Substitutions in an antibody Fv against an HD domain-containing protein

The target is an HD domain-containing protein from Alphaproteobacteria, or possibly one domain of it. The site is a helical surface that mixes small hydrophobic side chains with histidines and acidic residues. All structures and binding outcomes here come from computation, not measurement.

Target sequence: MADRQDHSGMAALSICEALLLAIKDRELLPEHEIVGVLHDAAAVHETAVGNNDEKDMHQAAAVLINKIIASGYRVRQ

Starting Fv: VH: QVQLVQSGAEVKKPGASVKVSCKAFGYTFDVRMMHWVRQAPGQGLEWVGWIHVRLNLLRYAQKFQGRVTMTRDTSISTAYMELSRLRSDDTAVYYCARIEYTPEGIYLSWGQGTMVTVSS VL: DIQMTQSPSSVSASVGDRVTIACQASQYIDDFLNWYQQRPGKAPQLLIYKASSLESGVPSRFSGSGSGTDFTLTINSLQPEDFATYYCQQSLMTRLTFGGGTKLEIK

Predicted starting complex, target first:
């Protein structure tokens, strides 16, 4: 399974960060609802089942989502 | 204005089960997660788990895996927590709590608590 | 998981004293930190949100500070109604984690 170096994953993350900022800047959702959307996405990963490697990948994804929240929707590695 | 109203106190014998209800007023479509937290007499707050109604997801603390079941009935805006094979150390006040997403911040709104006493 | 370490576990103080309660997160949580006050026999009630913002109706003798991993609740000029248990709670992640609590007792 690819990590942060996967080109499709990198592109998807950048698009999502740009969309989140646009949603905030255009006031399409209030910021507290944006955090709710991100918490929902993290919940999917926090409840994922699998072997130890799969759980580690899901935990890493949840951590990245939490960093997006804490950084105001922009994450650097 | 979210108000969470819980079912009344329960007295149970070891080995029994208890089912606590938590009815939400003011939010029927906005329930994202309902948390359950317990507090033994004189002790701190202990997370039991959460149910996410919209996503149909559940997470239980490892300590309660196999003994706890969280469900909901969206038609009456009510969440349930059932704890089976009760032991005396399950004696606690059980709270439902909901994350509030507000312009000011993100914090918990609490039900009034349900005392569950497990005694022989 | 984010561990929340709260100190002290209890403190004895007199009316009029200044009390400081510390809370440390095991990882960076920015300002996603809440403080709750719990009076005996009652559910916890929100006191401070977003590390330093007072909930409506909370007296100005309460203040919160900190960001990142280290947070402080300060109560200036204690009043009789302030003798309660105080909990910190991180709001960054969906899984709830609370500090162990600080019981504030009358001396």
């Amino acid at each position: 399974m690819a990590d942060r170096q996967d080109h499709s994953g990198m592109a998807a993350l950048s698009i999502c960060e740009a969309l989140l900022l646009a949603i905030k800047d255009r006031e399409l959702l209030p910021e507290h609802e944006i955090v709710g959307v991100l918490h929902d996405a993290a919940a999917v990963h926090e409840t994922a089942v699998g072997n130890n490697d799969e759980k580690d990948m899901h935990q890493a994804a949840a951590v990245l989502i939490n960093k997006i929240i804490a950084s105001g929707y922009r994450v650097r590695q | 204005q979210v108000q969470l109203v819980q079912s009344g106190a329960e007295v149970k014998k070891p080995g029994a089960s208890v089912k606590v209800s938590c009815k939400a007023f003011g939010y029927t479509f906005d329930v994202r997660m309902m948390h359950w937290v317990r507090q033994a007499p004189g002790q701190g707050l202990e997370w039991v788990g959460w149910i996410h109604v919209r996503l149909n997801l559940l997470r239980y603390a490892q300590k309660f895996q196999g003994r706890v079941t969280m469900t909901r009935d969206t038609s009456i805006s009510t969440a349930y927590m059932e704890l089976s094979r009760l032991r005396s150390d399950d004696t606690a006040v059980y709270y439902c709590a909901r994350i509030e997403y507000t312009p000011e911040g993100i914090y918990l709104s609490w039900g009034q608590g349900t005392m569950v006493t497990v005694s022989s | 998981d984010i561990q929340m370490t709260q100190s002290p576990s209890s403190v004895s103080a007199s009316v009029g004293d200044r009390v400081t309660i510390a809370c440390q997160a095991s990882q960076y949580i920015d300002d996603f930190l809440n403080w709750y006050q719990q009076r005996p026999g009652k559910a916890p009630q929100l006191l401070i949100y977003k590390a330093s913002s007072l909930e409506s109706g909370v007296p100005s003798r309460f203040s919160g500070s900190g960001s990142g991993t280290d947070f402080t609740l300060t109560i200036n000029s204690l009043q009789p109604e302030d003798f309660a248990t105080y909990y910190c709670q991180q709001s960054l992640m969906t899984r709830l984690t609370f500090g162990g609590g600080t019981k504030l007792e009358i001396k």

Binder residues are marked HC (heavy chain) or LC (light chain), and unmarked residues belong to the target. Numbering is sequential along each chain, with no antibody scheme applied.

The HC loops lie along the stretch from H32 to T47, where HC R32 forms salt bridges with E33 and D40, and HC H52 hydrogen bonds to D40. The LC loops cover N66, I69 and A70 and also reach H39 and E46. Each mutant is built on and compared with the parent, meaning the best design so far.

Mutant 1 combines W to L at HC position 50 with T to H at LC position 94. The tryptophan, in CDR-H2, rests on A43 and T47, while the threonine, in CDR-L3, touches H39 and hydrogen bonds to E46. Under these substitutions, predicted affinity drops sharply. No reliable pose emerges, so lost packing and a lost hydrogen bond are only possible causes, and neither substitution can be singled out.

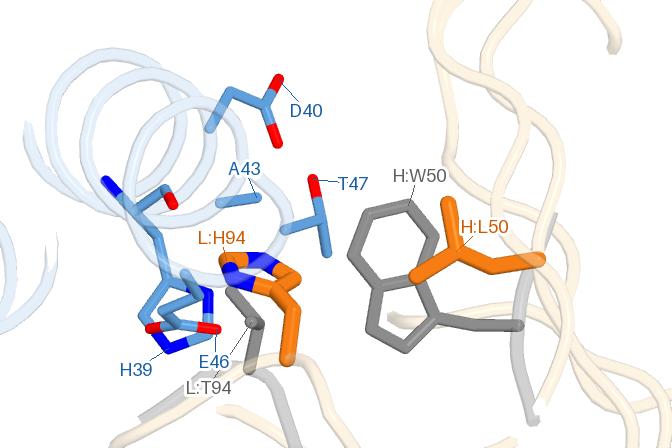
HC W50L and LC T94H near H39, D40, A43, E46 and T47, with old side chains in gray, new ones in orange and target residues in blue. These views use one predicted model apiece and draw its polar contacts as dashes; the text counts only contacts that most of the models share.

Mutant 2 is L to T at HC position 58, a CDR-H2 residue that grazes T47. In the model, it performs on par with the parent and is not kept. Threonine grazes T47 too, though HC L55 loses its packing on D40 and HC L57 on A43. The position seems peripheral enough to accept a small polar side chain.

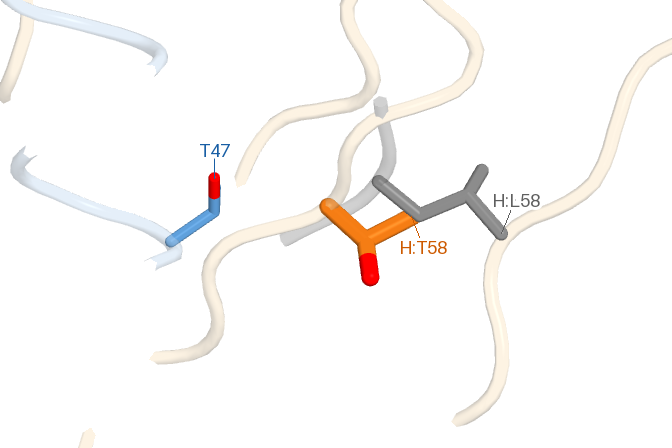
HC L58T beside target T47.

Mutant 3 moves next door, with L to V at HC position 57, where leucine lies against A43 and V44. Relative to the parent, this weakens the predicted association. The complex cannot be placed with confidence, but a reasonable guess is that the shorter, beta-branched valine fails to reach that hydrophobic patch.

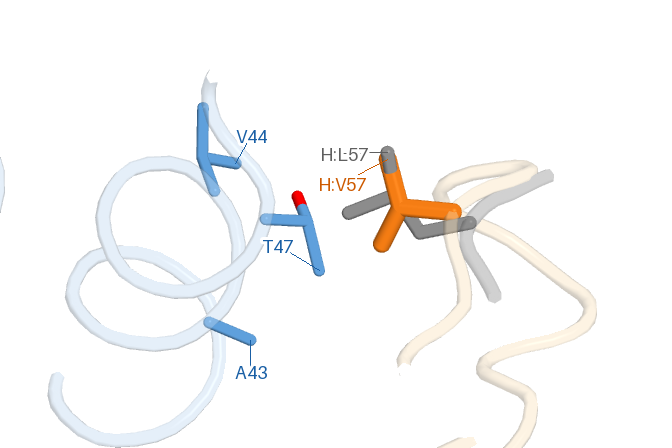
HC L57V with target A43, V44 and T47.

Mutant 4 pairs W to A at HC position 50 with L to H at LC position 92. The tryptophan covers A43 and T47, and the CDR-L3 leucine contacts N66, I69 and A70 while its backbone hydrogen bonds to H39. If the binder takes on both, its engagement is expected to be severely impaired. There is no trustworthy pose to inspect. Both substitutions remove hydrophobic surface, and either could be responsible.

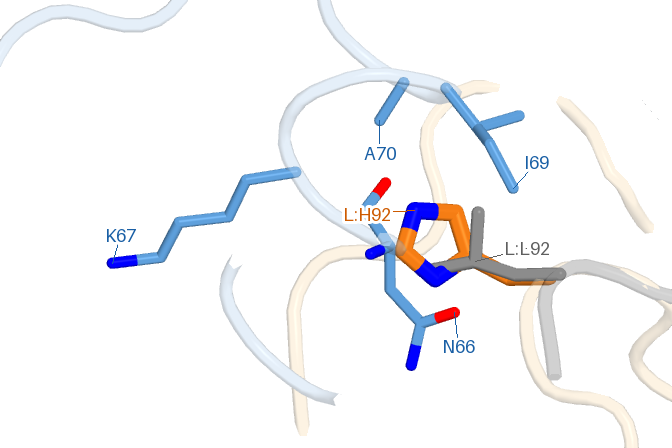
LC L92H laid onto the parent's pose, near N66, K67, I69 and A70.

Mutant 5 has Y to L at HC position 101 and D to I at LC position 30. The CDR-H3 tyrosine spans H32, V35, G36 and H39, with a hydrogen bond to H39, and the CDR-L1 aspartate brushes A70. With both applied, predicted binding is maintained, and the parent stays. The pose shifts: leucine keeps V35 and H39, isoleucine meets K67, HC M33 settles on H39, and HC P103 trades H32 for E31 and V35. The new contacts may offset the lost ones.

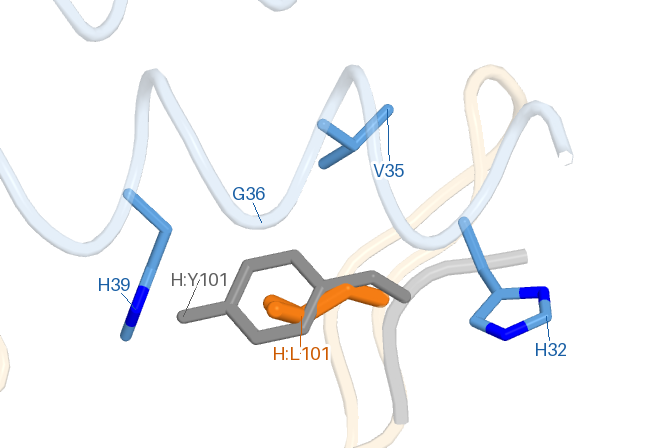
HC Y101L with H32, V35, G36 and H39, the parent laid onto the mutant's pose.

Mutant 6 makes two CDR-H2 substitutions, L to H at HC position 55 and R to V at HC position 59. The leucine leans on D40, and the arginine forms a salt bridge with E46. The computed consequence is much weaker binding, with no dependable pose. Valine cannot form that salt bridge, but its effect cannot be separated from the histidine's.

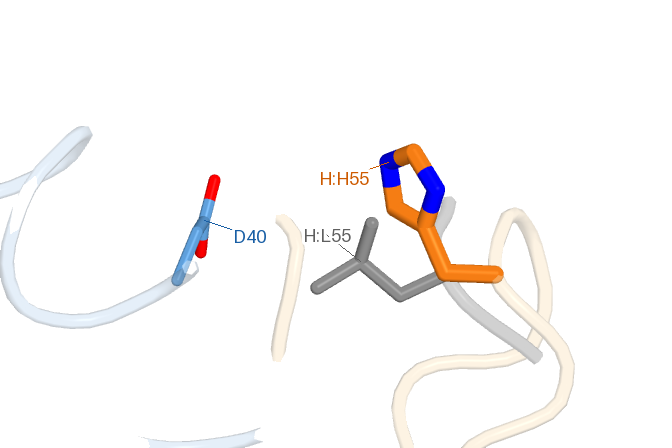
HC L55H laid onto the parent's pose, next to D40.

Mutant 7 is S to K at LC position 91, a CDR-L3 residue in marginal contact with H39. Under this substitution, predicted affinity falls steeply. The model settles on no clear pose. Perhaps a long, charged lysine does not fit where serine sits, and disturbs the loop.

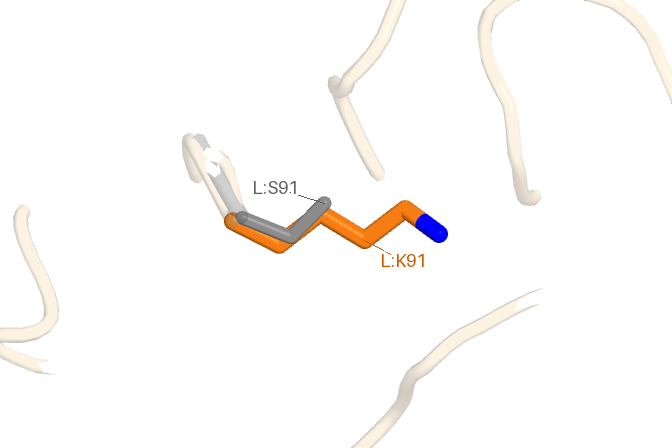
LC S91K laid onto the parent's pose, with no target residue close enough to draw.

Mutant 8 is M to F at HC position 33, in CDR-H1, where methionine only skims H39 and A43. Against the target, it is predicted to perform far better than the parent, and it becomes the new parent. Phenylalanine packs against both residues. Its broad, rigid ring probably fills space that the flexible methionine leaves open.

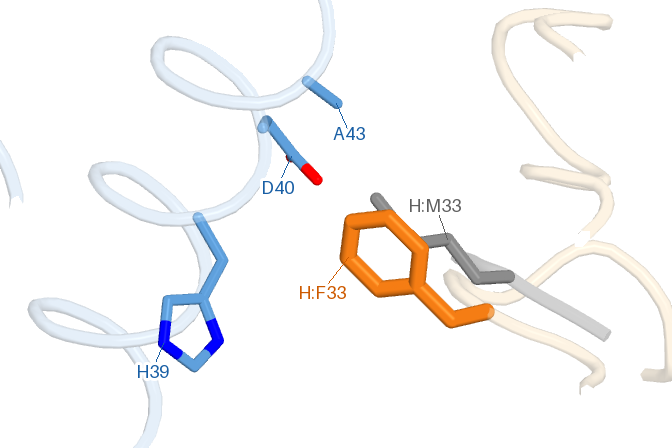
HC M33F with target H39, D40 and A43.

Mutant 9 combines L to I at HC position 58, on the fringe of T47, with Y to N at HC position 101, whose ring covers H32, V35, G36 and H39. Relative to the parent, the pair weakens the modelled association. Isoleucine stays on the fringe, while asparagine makes only glancing contact with H32 and E33. Lost packing on V35 and H39, which leucine retains in mutant 5, is the likelier cause, though it is not isolated.

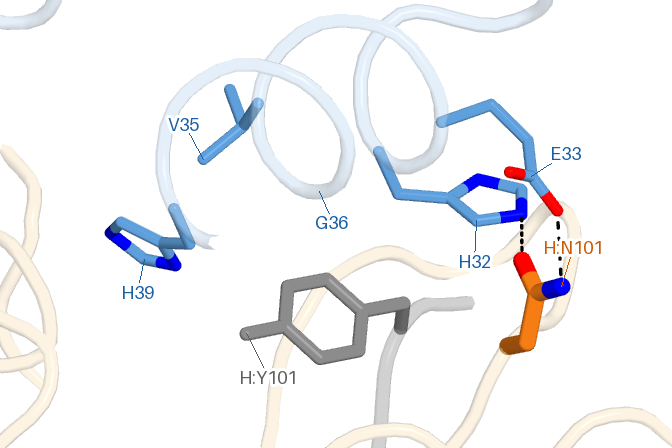
HC Y101N with target H32, E33, V35, G36 and H39.

Mutant 10 is R to N at HC position 59, the salt bridge partner of E46. If the binder takes this on, its engagement is expected to be preserved, and the parent is unchanged. Asparagine hardly reaches E46 and T47, so the salt bridge appears dispensable here. That casts suspicion on the histidine in mutant 6, although that mutant has valine here and a different parent.

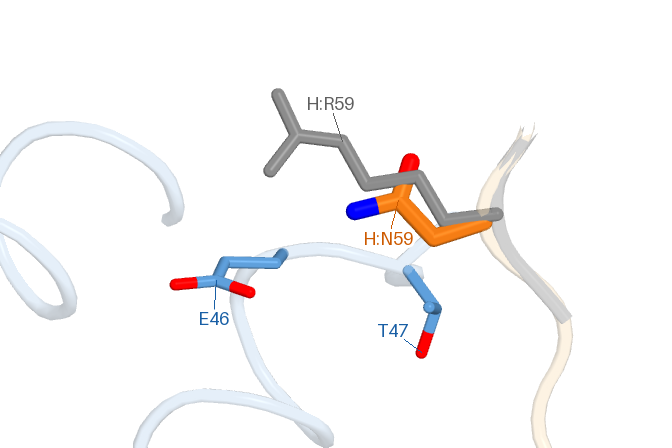
HC R59N with target E46 and T47.

Mutant 11 is L to S at LC position 92, where the parent's leucine sits against I69 and A70 and bonds to H39 through its backbone. With serine in place, predicted binding is reduced. The backbone hydrogen bond survives but the packing disappears, which suggests that the hydrophobic side chain itself contributes.

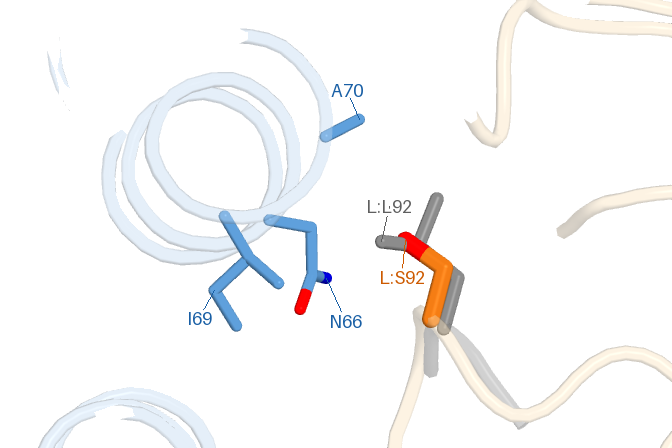
LC L92S with target N66, I69 and A70.

Mutant 12 has F to L at HC position 33 and L to A at HC position 58. The ring presses on H39 and A43, and the leucine grazes T47. The predicted consequence is greatly weakened binding. HC L33 only brushes A43, and HC A58 has no stable contact. Some packing appears elsewhere, but the HC R32 salt bridge to E33 and the HC H52 hydrogen bond to D40 are gone. The ring may support those polar contacts, though the alanine could share the blame.

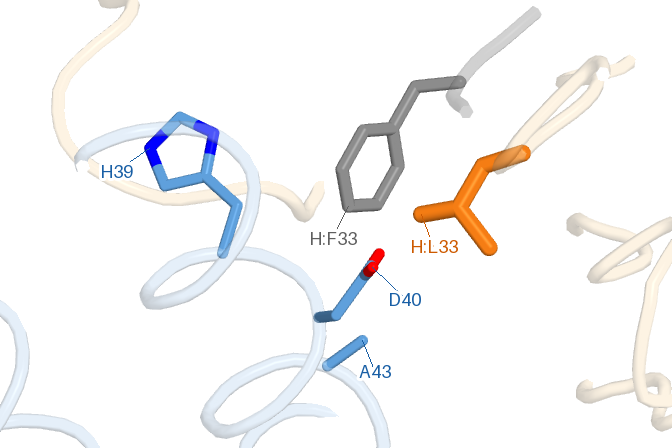
HC F33L with target H39, D40 and A43.

Mutant 13 pairs F to W at LC position 32, a CDR-L1 residue on V35 and I69, with L to I at LC position 92, on I69 and A70. Under these substitutions, computed affinity holds steady, and neither is carried forward. Both keep their contacts, with tryptophan adding E31 and isoleucine adding N66. Similar hydrophobic side chains apparently serve this patch about equally well.

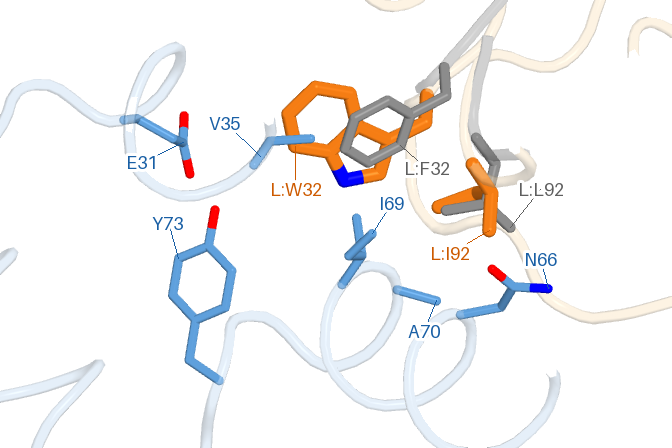
LC F32W and LC L92I with target E31, V35, N66, I69, A70 and Y73.

Mutant 14 combines L to T at HC position 58 with D to S at LC position 30. The old residues lightly touch T47 and A70, respectively. This mutant is predicted to outperform the parent and replaces it. Serine now packs against A70 while threonine remains marginal. HC L57 gains packing on T47, and HC R59 and LC T94 on E46, though HC L55 and LC M93 lose some. Since the threonine alone is neutral in mutant 2, the small, uncharged serine may be what helps, but the parents differ.

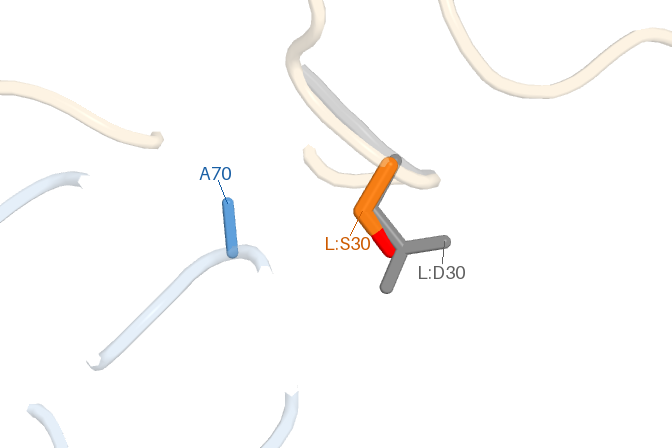
LC D30S beside target A70.

Mutant 15 has F to Y at HC position 33, on H39 and A43, and T to V at LC position 94, which touches H39 and hydrogen bonds to E46. Relative to the parent, the predicted association is essentially unaltered, so the parent stands. Tyrosine keeps the ring's packing and adds hydrogen bonds to D40 and the H39 backbone. Valine retains only H39, and HC R32 loses its bond to the G36 backbone. Gains and losses plausibly cancel.

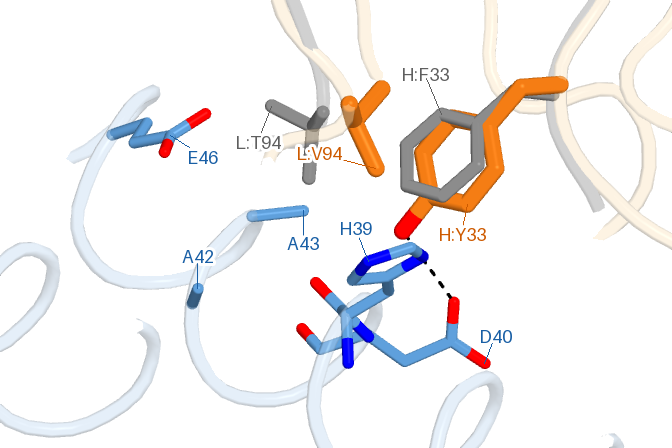
HC F33Y and LC T94V with target H39, D40, A42, A43 and E46.

Mutant 16 pairs I to R at HC position 99, a CDR-H3 residue with no persistent target contact, with M to E at LC position 93, a CDR-L3 residue that skims H39 and N66. If the binder takes on both, its engagement is expected to be enhanced, and both are kept. Arginine only just reaches H39, and glutamate skims the same residues as methionine. The contacts do not explain the gain or show which substitution supplies it.

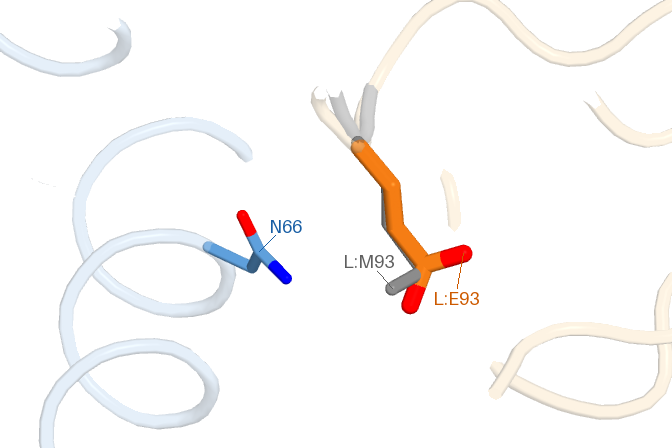
LC M93E beside target N66.

Mutant 16 is the best design overall, with predicted binding far better than the start. It carries M to F at HC 33, L to T at HC 58, I to R at HC 99, D to S at LC 30 and M to E at LC 93.

Final Fv: VH: QVQLVQSGAEVKKPGASVKVSCKAFGYTFDVRFMHWVRQAPGQGLEWVGWIHVRLNLTRYAQKFQGRVTMTRDTSISTAYMELSRLRSDDTAVYYCARREYTPEGIYLSWGQGTMVTVSS VL: DIQMTQSPSSVSASVGDRVTIACQASQYISDFLNWYQQRPGKAPQLLIYKASSLESGVPSRFSGSGSGTDFTLTINSLQPEDFATYYCQQSLETRLTFGGGTKLEIK

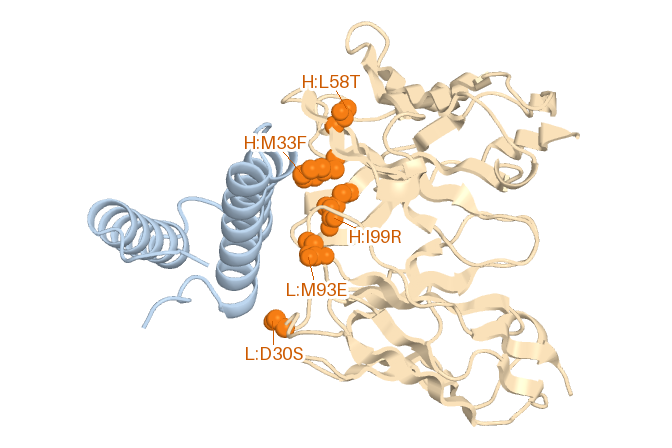
The whole final complex, with the target pale blue, the binder pale orange and side chains that differ from the start as orange spheres.

For this target, the predictions most clearly favor an aromatic ring at HC 33, against H39 and A43. Around it they favor leucine's reach at HC 57, a sizeable hydrophobic or aromatic side chain at HC 101 over V35 and H39, and leucine or isoleucine at LC 92 over I69 and A70, beside an aromatic LC 32. Tryptophan at HC 50 looks worth keeping, though it is only replaced in double mutants. The acidic E33, D40 and E46 are met by HC R32, HC H52 and LC T94, while the HC R59 salt bridge seems optional. At the margins, the predictions favor HC T58 with LC S30, and HC R99 with LC E93, as pairs.

They argue against shrinking the main packing residues or making them small and polar, against lysine at LC 91, and against combining histidine at HC 55 with valine at HC 59.